A tryptophan, set in a helix beside strands rich in polar and charged side chains, is the most distinctive residue of this site. The target is a cyclophilin-like domain-containing protein from Erysipelotrichaceae.

Its sequence is: MKVKFSDQYGNDVTYEVKESELGYAFERMLPMTVKMTKSGTREFSFSAPKKMNCFGAELAPGGIEALCYHQPWNEIILYYGGYSEYEDLYELGKPVDGFGAVRNLRGLVTVEKIA

The starting design is a helical minibinder of 94 residues: SEQLKELLADFRKEAPGALEEMKAKLAAAGRKPSEMTDDDVNELRQAFRVVANRVYDRRKAEDPGFKATSKSLSEYNVRSAQIFEKTLAALQAQ

Predicted complex (target, then binder):
Amino acid sequence: MKVKFSDQYGNDVTYEVKESELGYAFERMLPMTVKMTKSGTREFSFSAPKKMNCFGAELAPGGIEALCYHQPWNEIILYYGGYSEYEDLYELGKPVDGFGAVRNLRGLVTVEKIA
Amino acid sequence: SEQLKELLADFRKEAPGALEEMKAKLAAAGRKPSEMTDDDVNELRQAFRVVANRVYDRRKAEDPGFKATSKSLSEYNVRSAQIFEKTLAALQAQ
Repeated sequence: MKVKFSDQYGNDVTYEVKESELGYAFERMLPMTVKMTKSGTREFSFSAPKKMNCFGAELAPGGIEALCYHQPWNEIILYYGGYSEYEDLYELGKPVDGFGAVRNLRGLVTVEKIA
Repeated sequence: SEQLKELLADFRKEAPGALEEMKAKLAAAGRKPSEMTDDDVNELRQAFRVVANRVYDRRKAEDPGFKATSKSLSEYNVRSAQIFEKTLAALQAQ
């Protein structure tokens, strides 16, 4: 499924979200508007509205850019810099459009399924 | 384990910096901790998680005897999140 993050300043990023139990749990919370907080130097994050079930999910393998879920803290994370495999960190999806814009997302961000 | 205790001790030492930053932000806006919005709470939670990750990453990078196992890291992630929730509850009860 395709999920778009868009801010009020013309920055958009679209992720291909996995068709998994975790991906469906994420889909069920859409659409939403969230205030993103820049965390560190390579990620944006926001708290998920509800805890998501990660049963049977595989850990995110690491990489450069991904949409992830960290279950113990209940946070959805948009990585835009290098990140490593980390316990209880699961990949929701990878960017398919606009990934250069993730570092520029700010303020209120709309999250919506588009396909 | 001793690694878990050391990680949690470091987290407890460093997390209050994030708490003080939030308190200062609220005070500058003329607001008490009891007046934190859901957005304020989410901001504080994210700040604590960043501290927890920094503590872990530093230990992994700097201690050649450090053994990162799935179990020990999962326990640390759960325990640090629990410390945050207790801290938040105490703050909001004031």

Every structure and every verdict on binding here is computed, not measured. Each round mutates the incumbent, the best design so far, and residues belong to the binder unless identified as the target's.

Does the F84I variant bind the target more tightly than the starting design does? No, it is predicted to bind less tightly. A branched aliphatic side chain replaces a ring in helix 3, but neither design settles into a reliable pose, so contacts cannot say why.

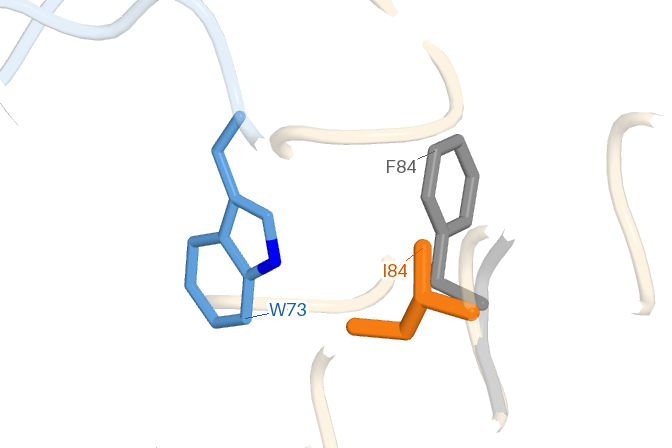
F84I near target W73, with the old binder laid onto the new pose, the old side chain gray, the new one orange and the target's residues blue. Each close-up shows one of several predicted models, with close polar atoms joined by dashes; some don't hold up in repeat predictions, and the text doesn't count them.

Suppose you are deciding whether to order R45W: does it bind better or worse? Worse; predicted binding drops. Helix 2 trades a positive charge for a bulky indole, and with both placements uncertain, the cause stays open.

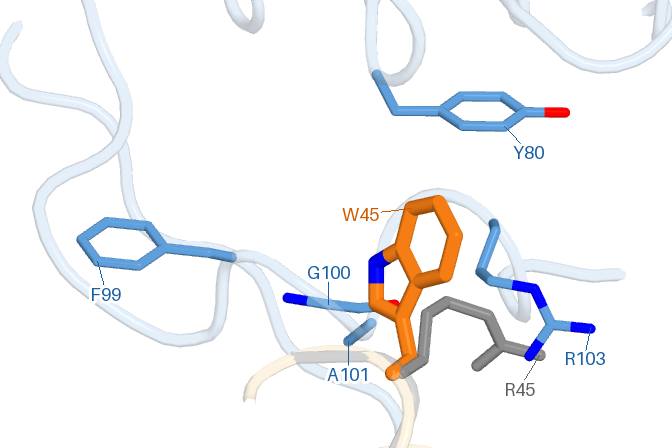
R45W with target Y80, F99 and R103, the old binder laid onto the new pose.

True or false: F11Y/N53W/S80Y makes a weaker binder? True, it is computed to be weaker. Helix 1 gains a hydroxyl, and helices 2 and 3 each gain an aromatic side chain, yet no dependable docking emerges.

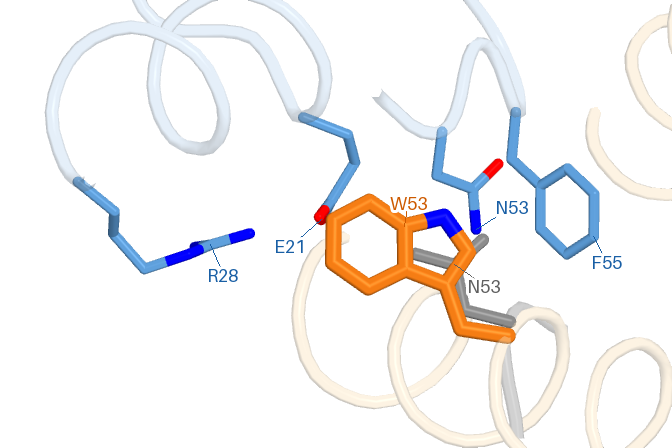
N53W with the target's E21, R28, N53 and F55, the old binder laid onto the new pose.

If you introduce R45K/D57E/S74Y, what happens to binding? It is predicted to decrease, leaving the starting design as the incumbent. Both helix 2 mutations preserve charge, while helix 3 swaps a small serine for tyrosine. Again there are no trustworthy contacts to interpret.

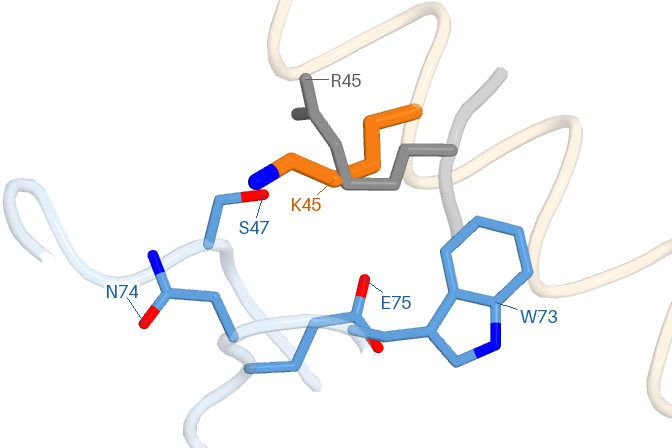
R45K with target S47, W73, N74 and E75.

How does binding shift, if at all, with E6Q/K60Q? The prediction shifts sharply upward, and this variant becomes the incumbent. Neutral glutamines replace an acid in helix 1 and a base in helix 2, and the binder now takes a well-defined pose. Neither glutamine holds a steady contact with the target, so the effect is presumably indirect, and neither can be credited alone.

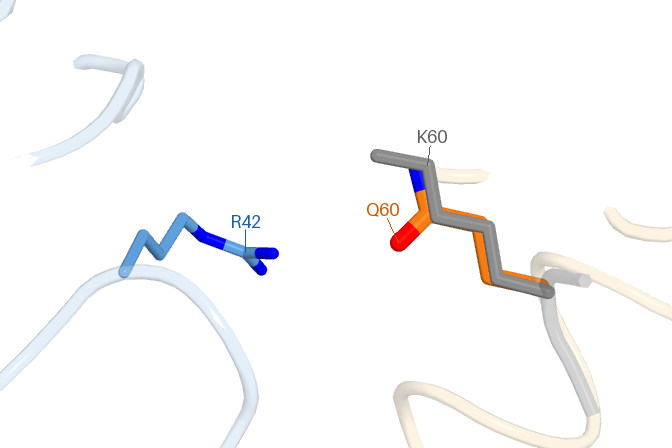
K60Q with target R42, the old binder laid onto the new pose.

True or false: N42F/V78Y would outperform the incumbent? False, it is expected to underperform badly. In the incumbent, N42 in helix 2 rests against target S47, and V78 in helix 3 against target P72. With large rings at both positions the pose becomes uncertain, which suggests that at least one of these spots lacks the room.

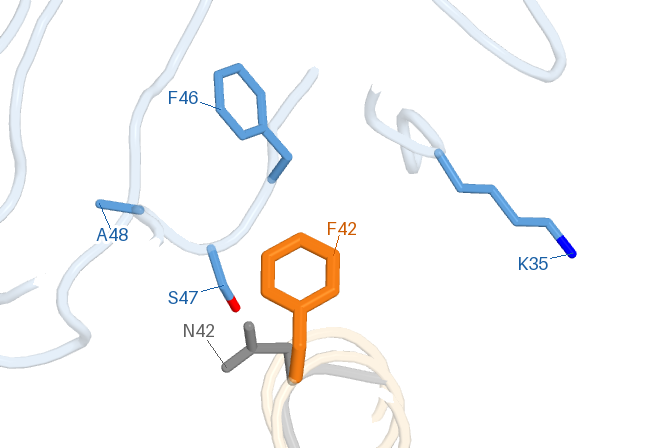
N42F laid onto the earlier pose, with target K35, F46, S47 and A48.

Does N42E/R49M/D57K bind more tightly than the incumbent? No, far less tightly in the prediction. Along helix 2, R49 hydrogen-bonds to target H70, lies against target W73 and forms a salt bridge with target E75, while D57 pairs with target R42. The mutations remove the first charge, reverse the second and put an acid beside target S47. Spoiled charge pairing could explain why the variant has no clear pose.

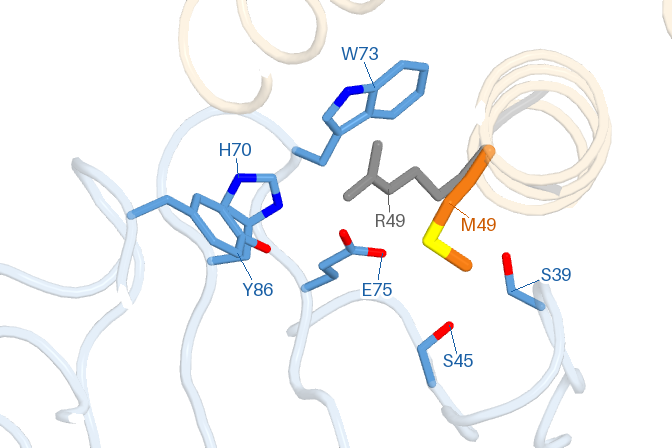
R49M laid onto the earlier pose, with target H70, W73 and E75.

Would ordering S74R get you a better or a worse binder? A much worse one, by the prediction. S74 in helix 3 hydrogen-bonds to the backbone of target E87, whereas arginine leans on that residue and forms salt bridges with target E87 and D88. These look attractive, but perhaps they cannot repay the lost backbone bond and the cost of immobilizing a long side chain.

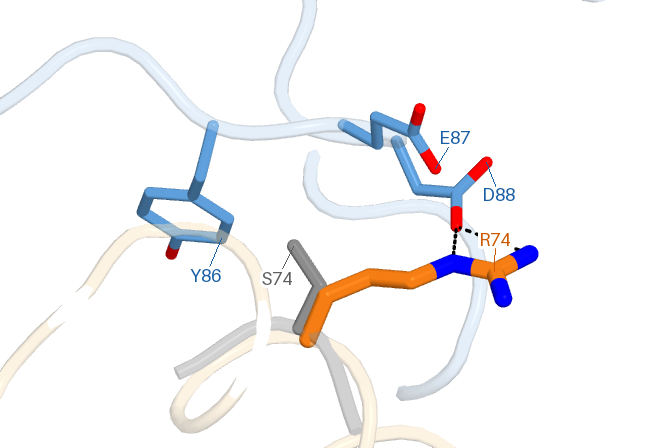
S74R with target Y86, E87 and D88.

True or false: Y56W weakens the binder? False, it is predicted to bind more strongly, and the mutation is carried forward. Neither ring at this helix 2 position makes lasting contact with the target, so the interface does not explain the gain. The larger ring may help the binder's own packing.

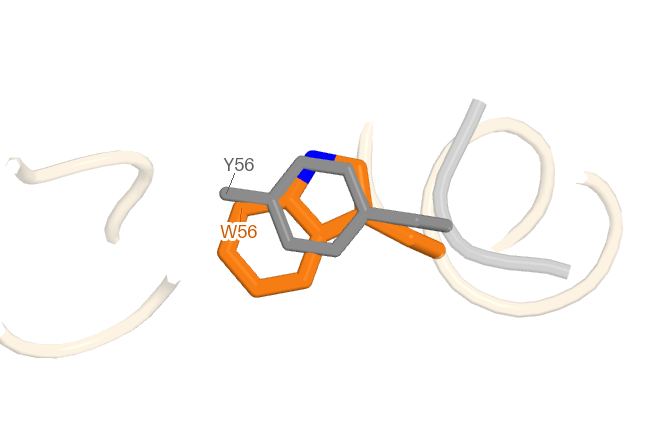
Y56W, with no target residue near enough to be drawn.

What happens to binding if you add R45A/N53I/D57Q? Computed binding falls steeply, and the docking is no longer reliable. In the incumbent, R45 lies against target W73, N53 hydrogen-bonds to target S39 and E43, and D57 pairs with target R42. Alanine has little reach, an isoleucine side chain cannot hydrogen-bond and glutamine has no charge, so any of these helix 2 changes could contribute.

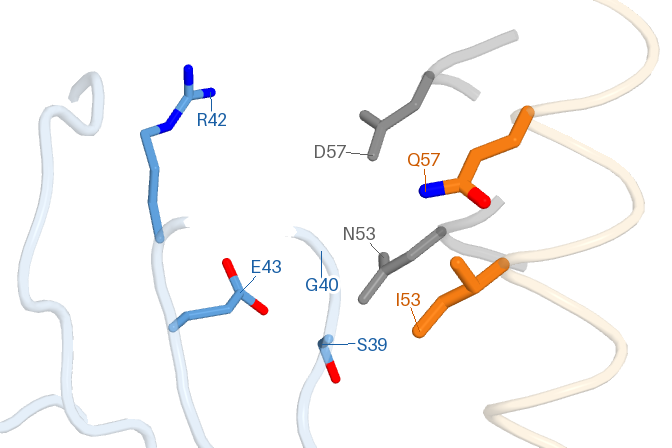
N53I/D57Q with target S39, G40, R42 and E43.

Which way, if any, does S70R/N77I move binding? Far downward, in the model. Both helix 3 positions keep their partners: residue 70 still touches target Y86, and residue 77 still meets target H70 and bonds through its backbone to target W73. Elsewhere, however, Q46 loses its hydrogen bond to the backbone of target K35, and S80 loses one to target W73. The mutations may disturb how the whole binder sits.

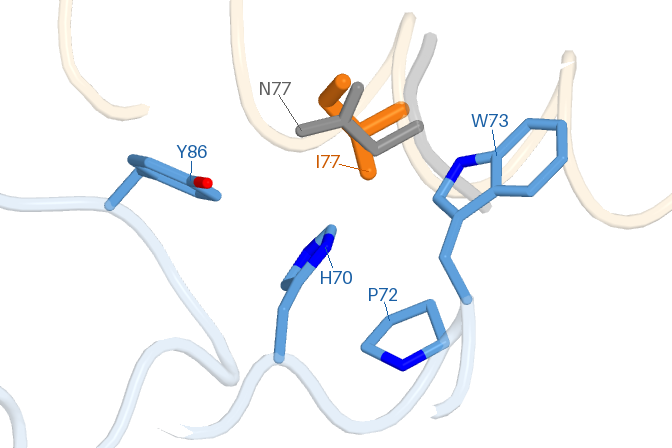
N77I with target H70, P72, W73 and Y86.

True or false: Q46R would beat the incumbent? False, it is predicted to fall far short. Q46 in helix 2 fits against target T37 and hydrogen-bonds to it and to the backbone of target K35 and S45. Arginine only grazes target K35, T37 and S47, and N53 loses its bond to target E43. A compact amide, able both to donate and to accept hydrogen bonds, seems better suited to these strands.

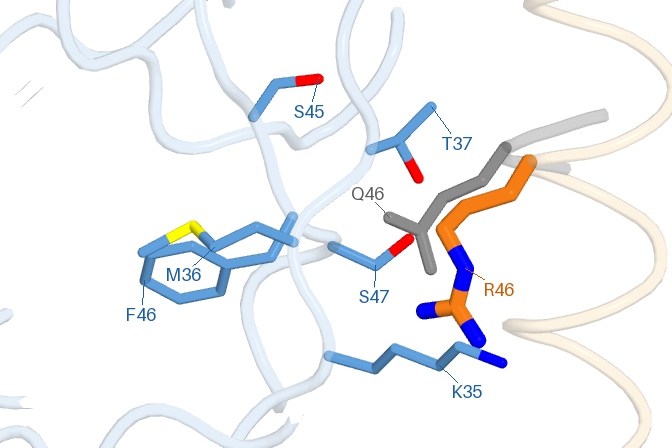
Q46R with target K35, T37, S45 and S47.

Does R49I/N53L/S80W hold the target more tightly? No, its modelled grip is much looser, with no dependable pose. Hydrophobic side chains replace R49, the partner of target H70, W73 and E75, and N53, the partner of target S39 and E43. A bulky ring replaces S80, which hydrogen-bonds to target W73. Lost polar pairing, crowding or both may be responsible.

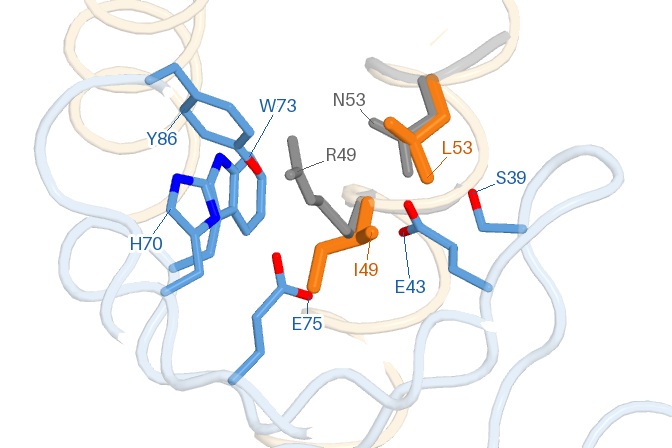
R49I/N53L laid onto the earlier pose, with target S39, E43, H70, W73 and E75.

If you order R45K/Y76F/N77H, should you expect better or worse binding? Better; predicted binding improves, and this becomes the incumbent. Where R45 simply rests on target W73, K45 also hydrogen-bonds to that residue's backbone and to target S47, and forms a salt bridge with target E75. H77 keeps the contact with target H70 and now packs against target W73 as well as hydrogen-bonding to it. F76, like the tyrosine before it, has no steady partner on the target.

The neighbors rearrange too. Q46 gives up its bonds to the target's backbone and engages target E75, while the salt bridge of R49 moves from target E75 to E43. The gain plausibly comes from this reorganized network, though no single mutation can claim it.

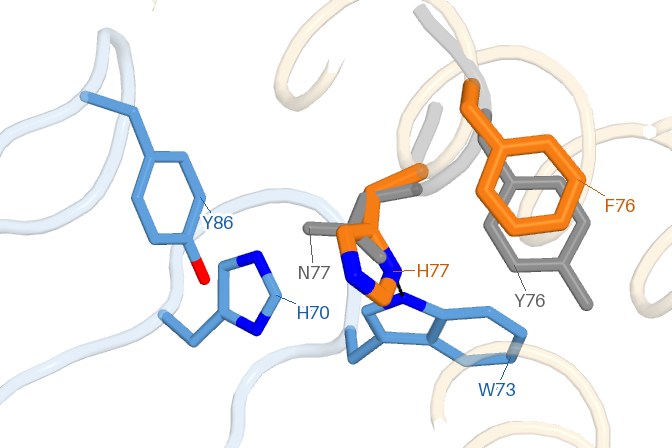
Y76F/N77H with target H70, W73 and Y86.

True or false: K45S/V50R gives a weaker binder? True, much weaker in the prediction. Serine only brushes target W73 and lacks the lysine's links to target S47 and E75. Arginine at position 50 in helix 2 skims target T37, K38 and S39 just as valine does. Q46 also stops packing against target T37 and N53 loses its bond to target S39, so there appears to be little to offset the losses.

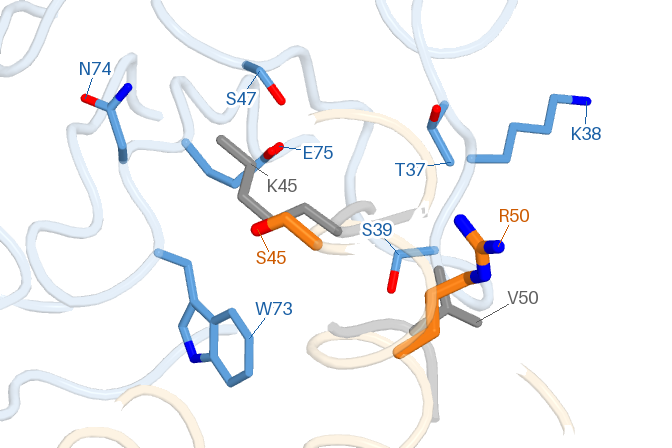
K45S/V50R with target T37, K38, S39, S47, W73 and E75.

What becomes of binding with Q46N/N53S/A81V? It is computed to decrease greatly. N46 keeps hydrogen bonds to target T37 and E75 and adds bonding to target S45, and V81 in helix 3 meets target P72 and W73 as alanine does. N42, R49 and V50 even gain contacts. But S53 loses the hydrogen bond to target S39, and K45 parts from target S47 and E75. Those particular links may matter more than the ones gained.

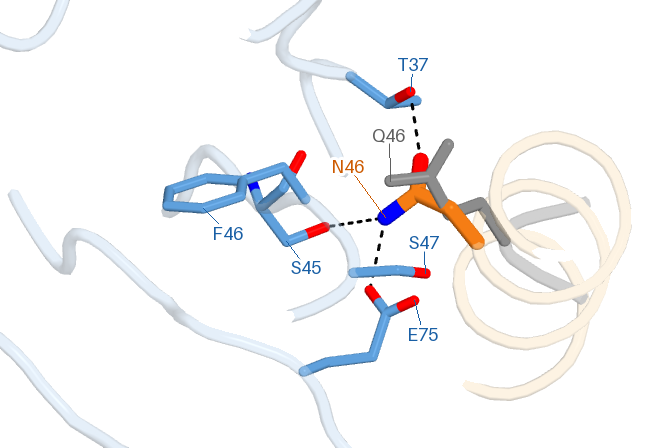
Q46N with target T37, S45, F46, S47 and E75.

Can you tell how binding shifts with F48H/R49E/S70T? It shifts far downward in the model, and the pose becomes unreliable. In the incumbent, F48 in helix 2 presses on target W73, while S70 touches target Y86 and bonds to the backbone of target E87. R49 pairs with target E43, bonds to target H70 and lies along target W73, E75 and I77. An acid there would probably be repelled by the glutamates, although the other mutations may share the blame.

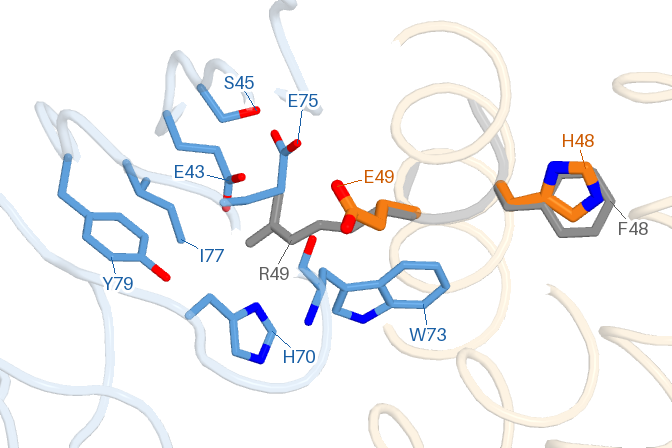
F48H/R49E laid onto the earlier pose, with target E43, H70, W73, E75 and I77.

True or false: F11V/R49L/A81M would outdo the incumbent? False, it is predicted to do far worse. Leucine preserves packing against target W73 and E75, but not the arginine's salt bridge or hydrogen bond. M81 touches target W73 but no longer P72, and V11 loses the faint contact of F11 with target W73. Although H77 gains a backbone bond to that tryptophan, F84 comes away from it, and Q46 stops packing against target E75. Nonpolar contact alone seems a poor substitute at position 49, though that mutation is not isolated.

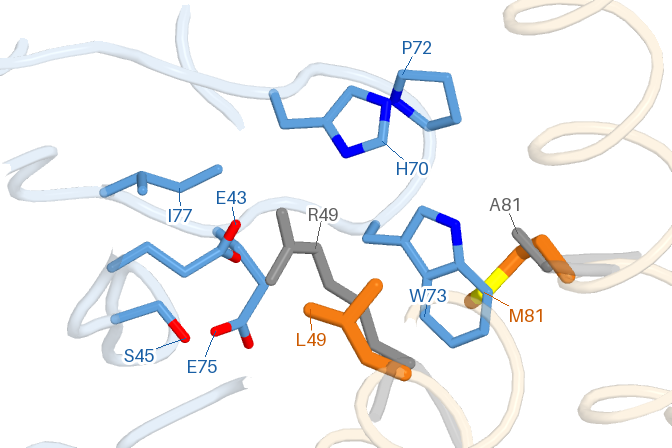
R49L/A81M with target E43, H70, P72, W73 and E75.

The best design overall carries E6Q/R45K/Y56W/K60Q/Y76F/N77H. It has a confidently modelled interface and is predicted to bind far better than the start.

Its sequence is: SEQLKQLLADFRKEAPGALEEMKAKLAAAGRKPSEMTDDDVNELKQAFRVVANRVWDRRQAEDPGFKATSKSLSEFHVRSAQIFEKTLAALQAQ

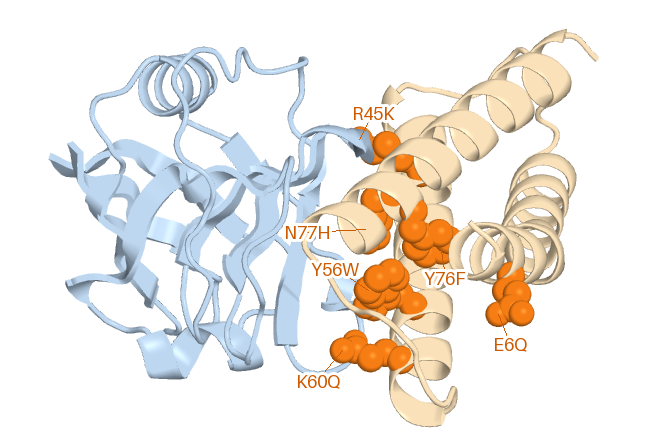
The whole final complex, with the target pale blue, the binder pale orange and the side chains that differ from the start as orange spheres.

What, then, does this target want from a binder? The predictions favor surrounding target W73 from helices 2 and 3, using the rings of F48, H77 and F84, the long chains of K45 and R49, and the small S80 and A81. Compact V78 and A81 cover target P72. At the target's loop, S70 and L73 meet its Y86, and S74 hydrogen-bonds to its D88.

Along the target's strands, they favor matched polar chemistry: lysine at 45 for target E75 and S47, arginine at 49 for target E43 and H70, glutamine at 46 for target T37 and E75, asparagines at 42 and 53 for target S47 and S39, and aspartate at 57 for target R42. Away from direct contact, they favor the glutamine pair at 6 and 60 and tryptophan at 56.

They disfavor arginine at 46 or 74. On the less direct evidence of combined mutations, they also disfavor removing the charges at 45, 49 and 57, replacing the amide at 53, and adding bulk at 42, 70, 78, 80 or 81.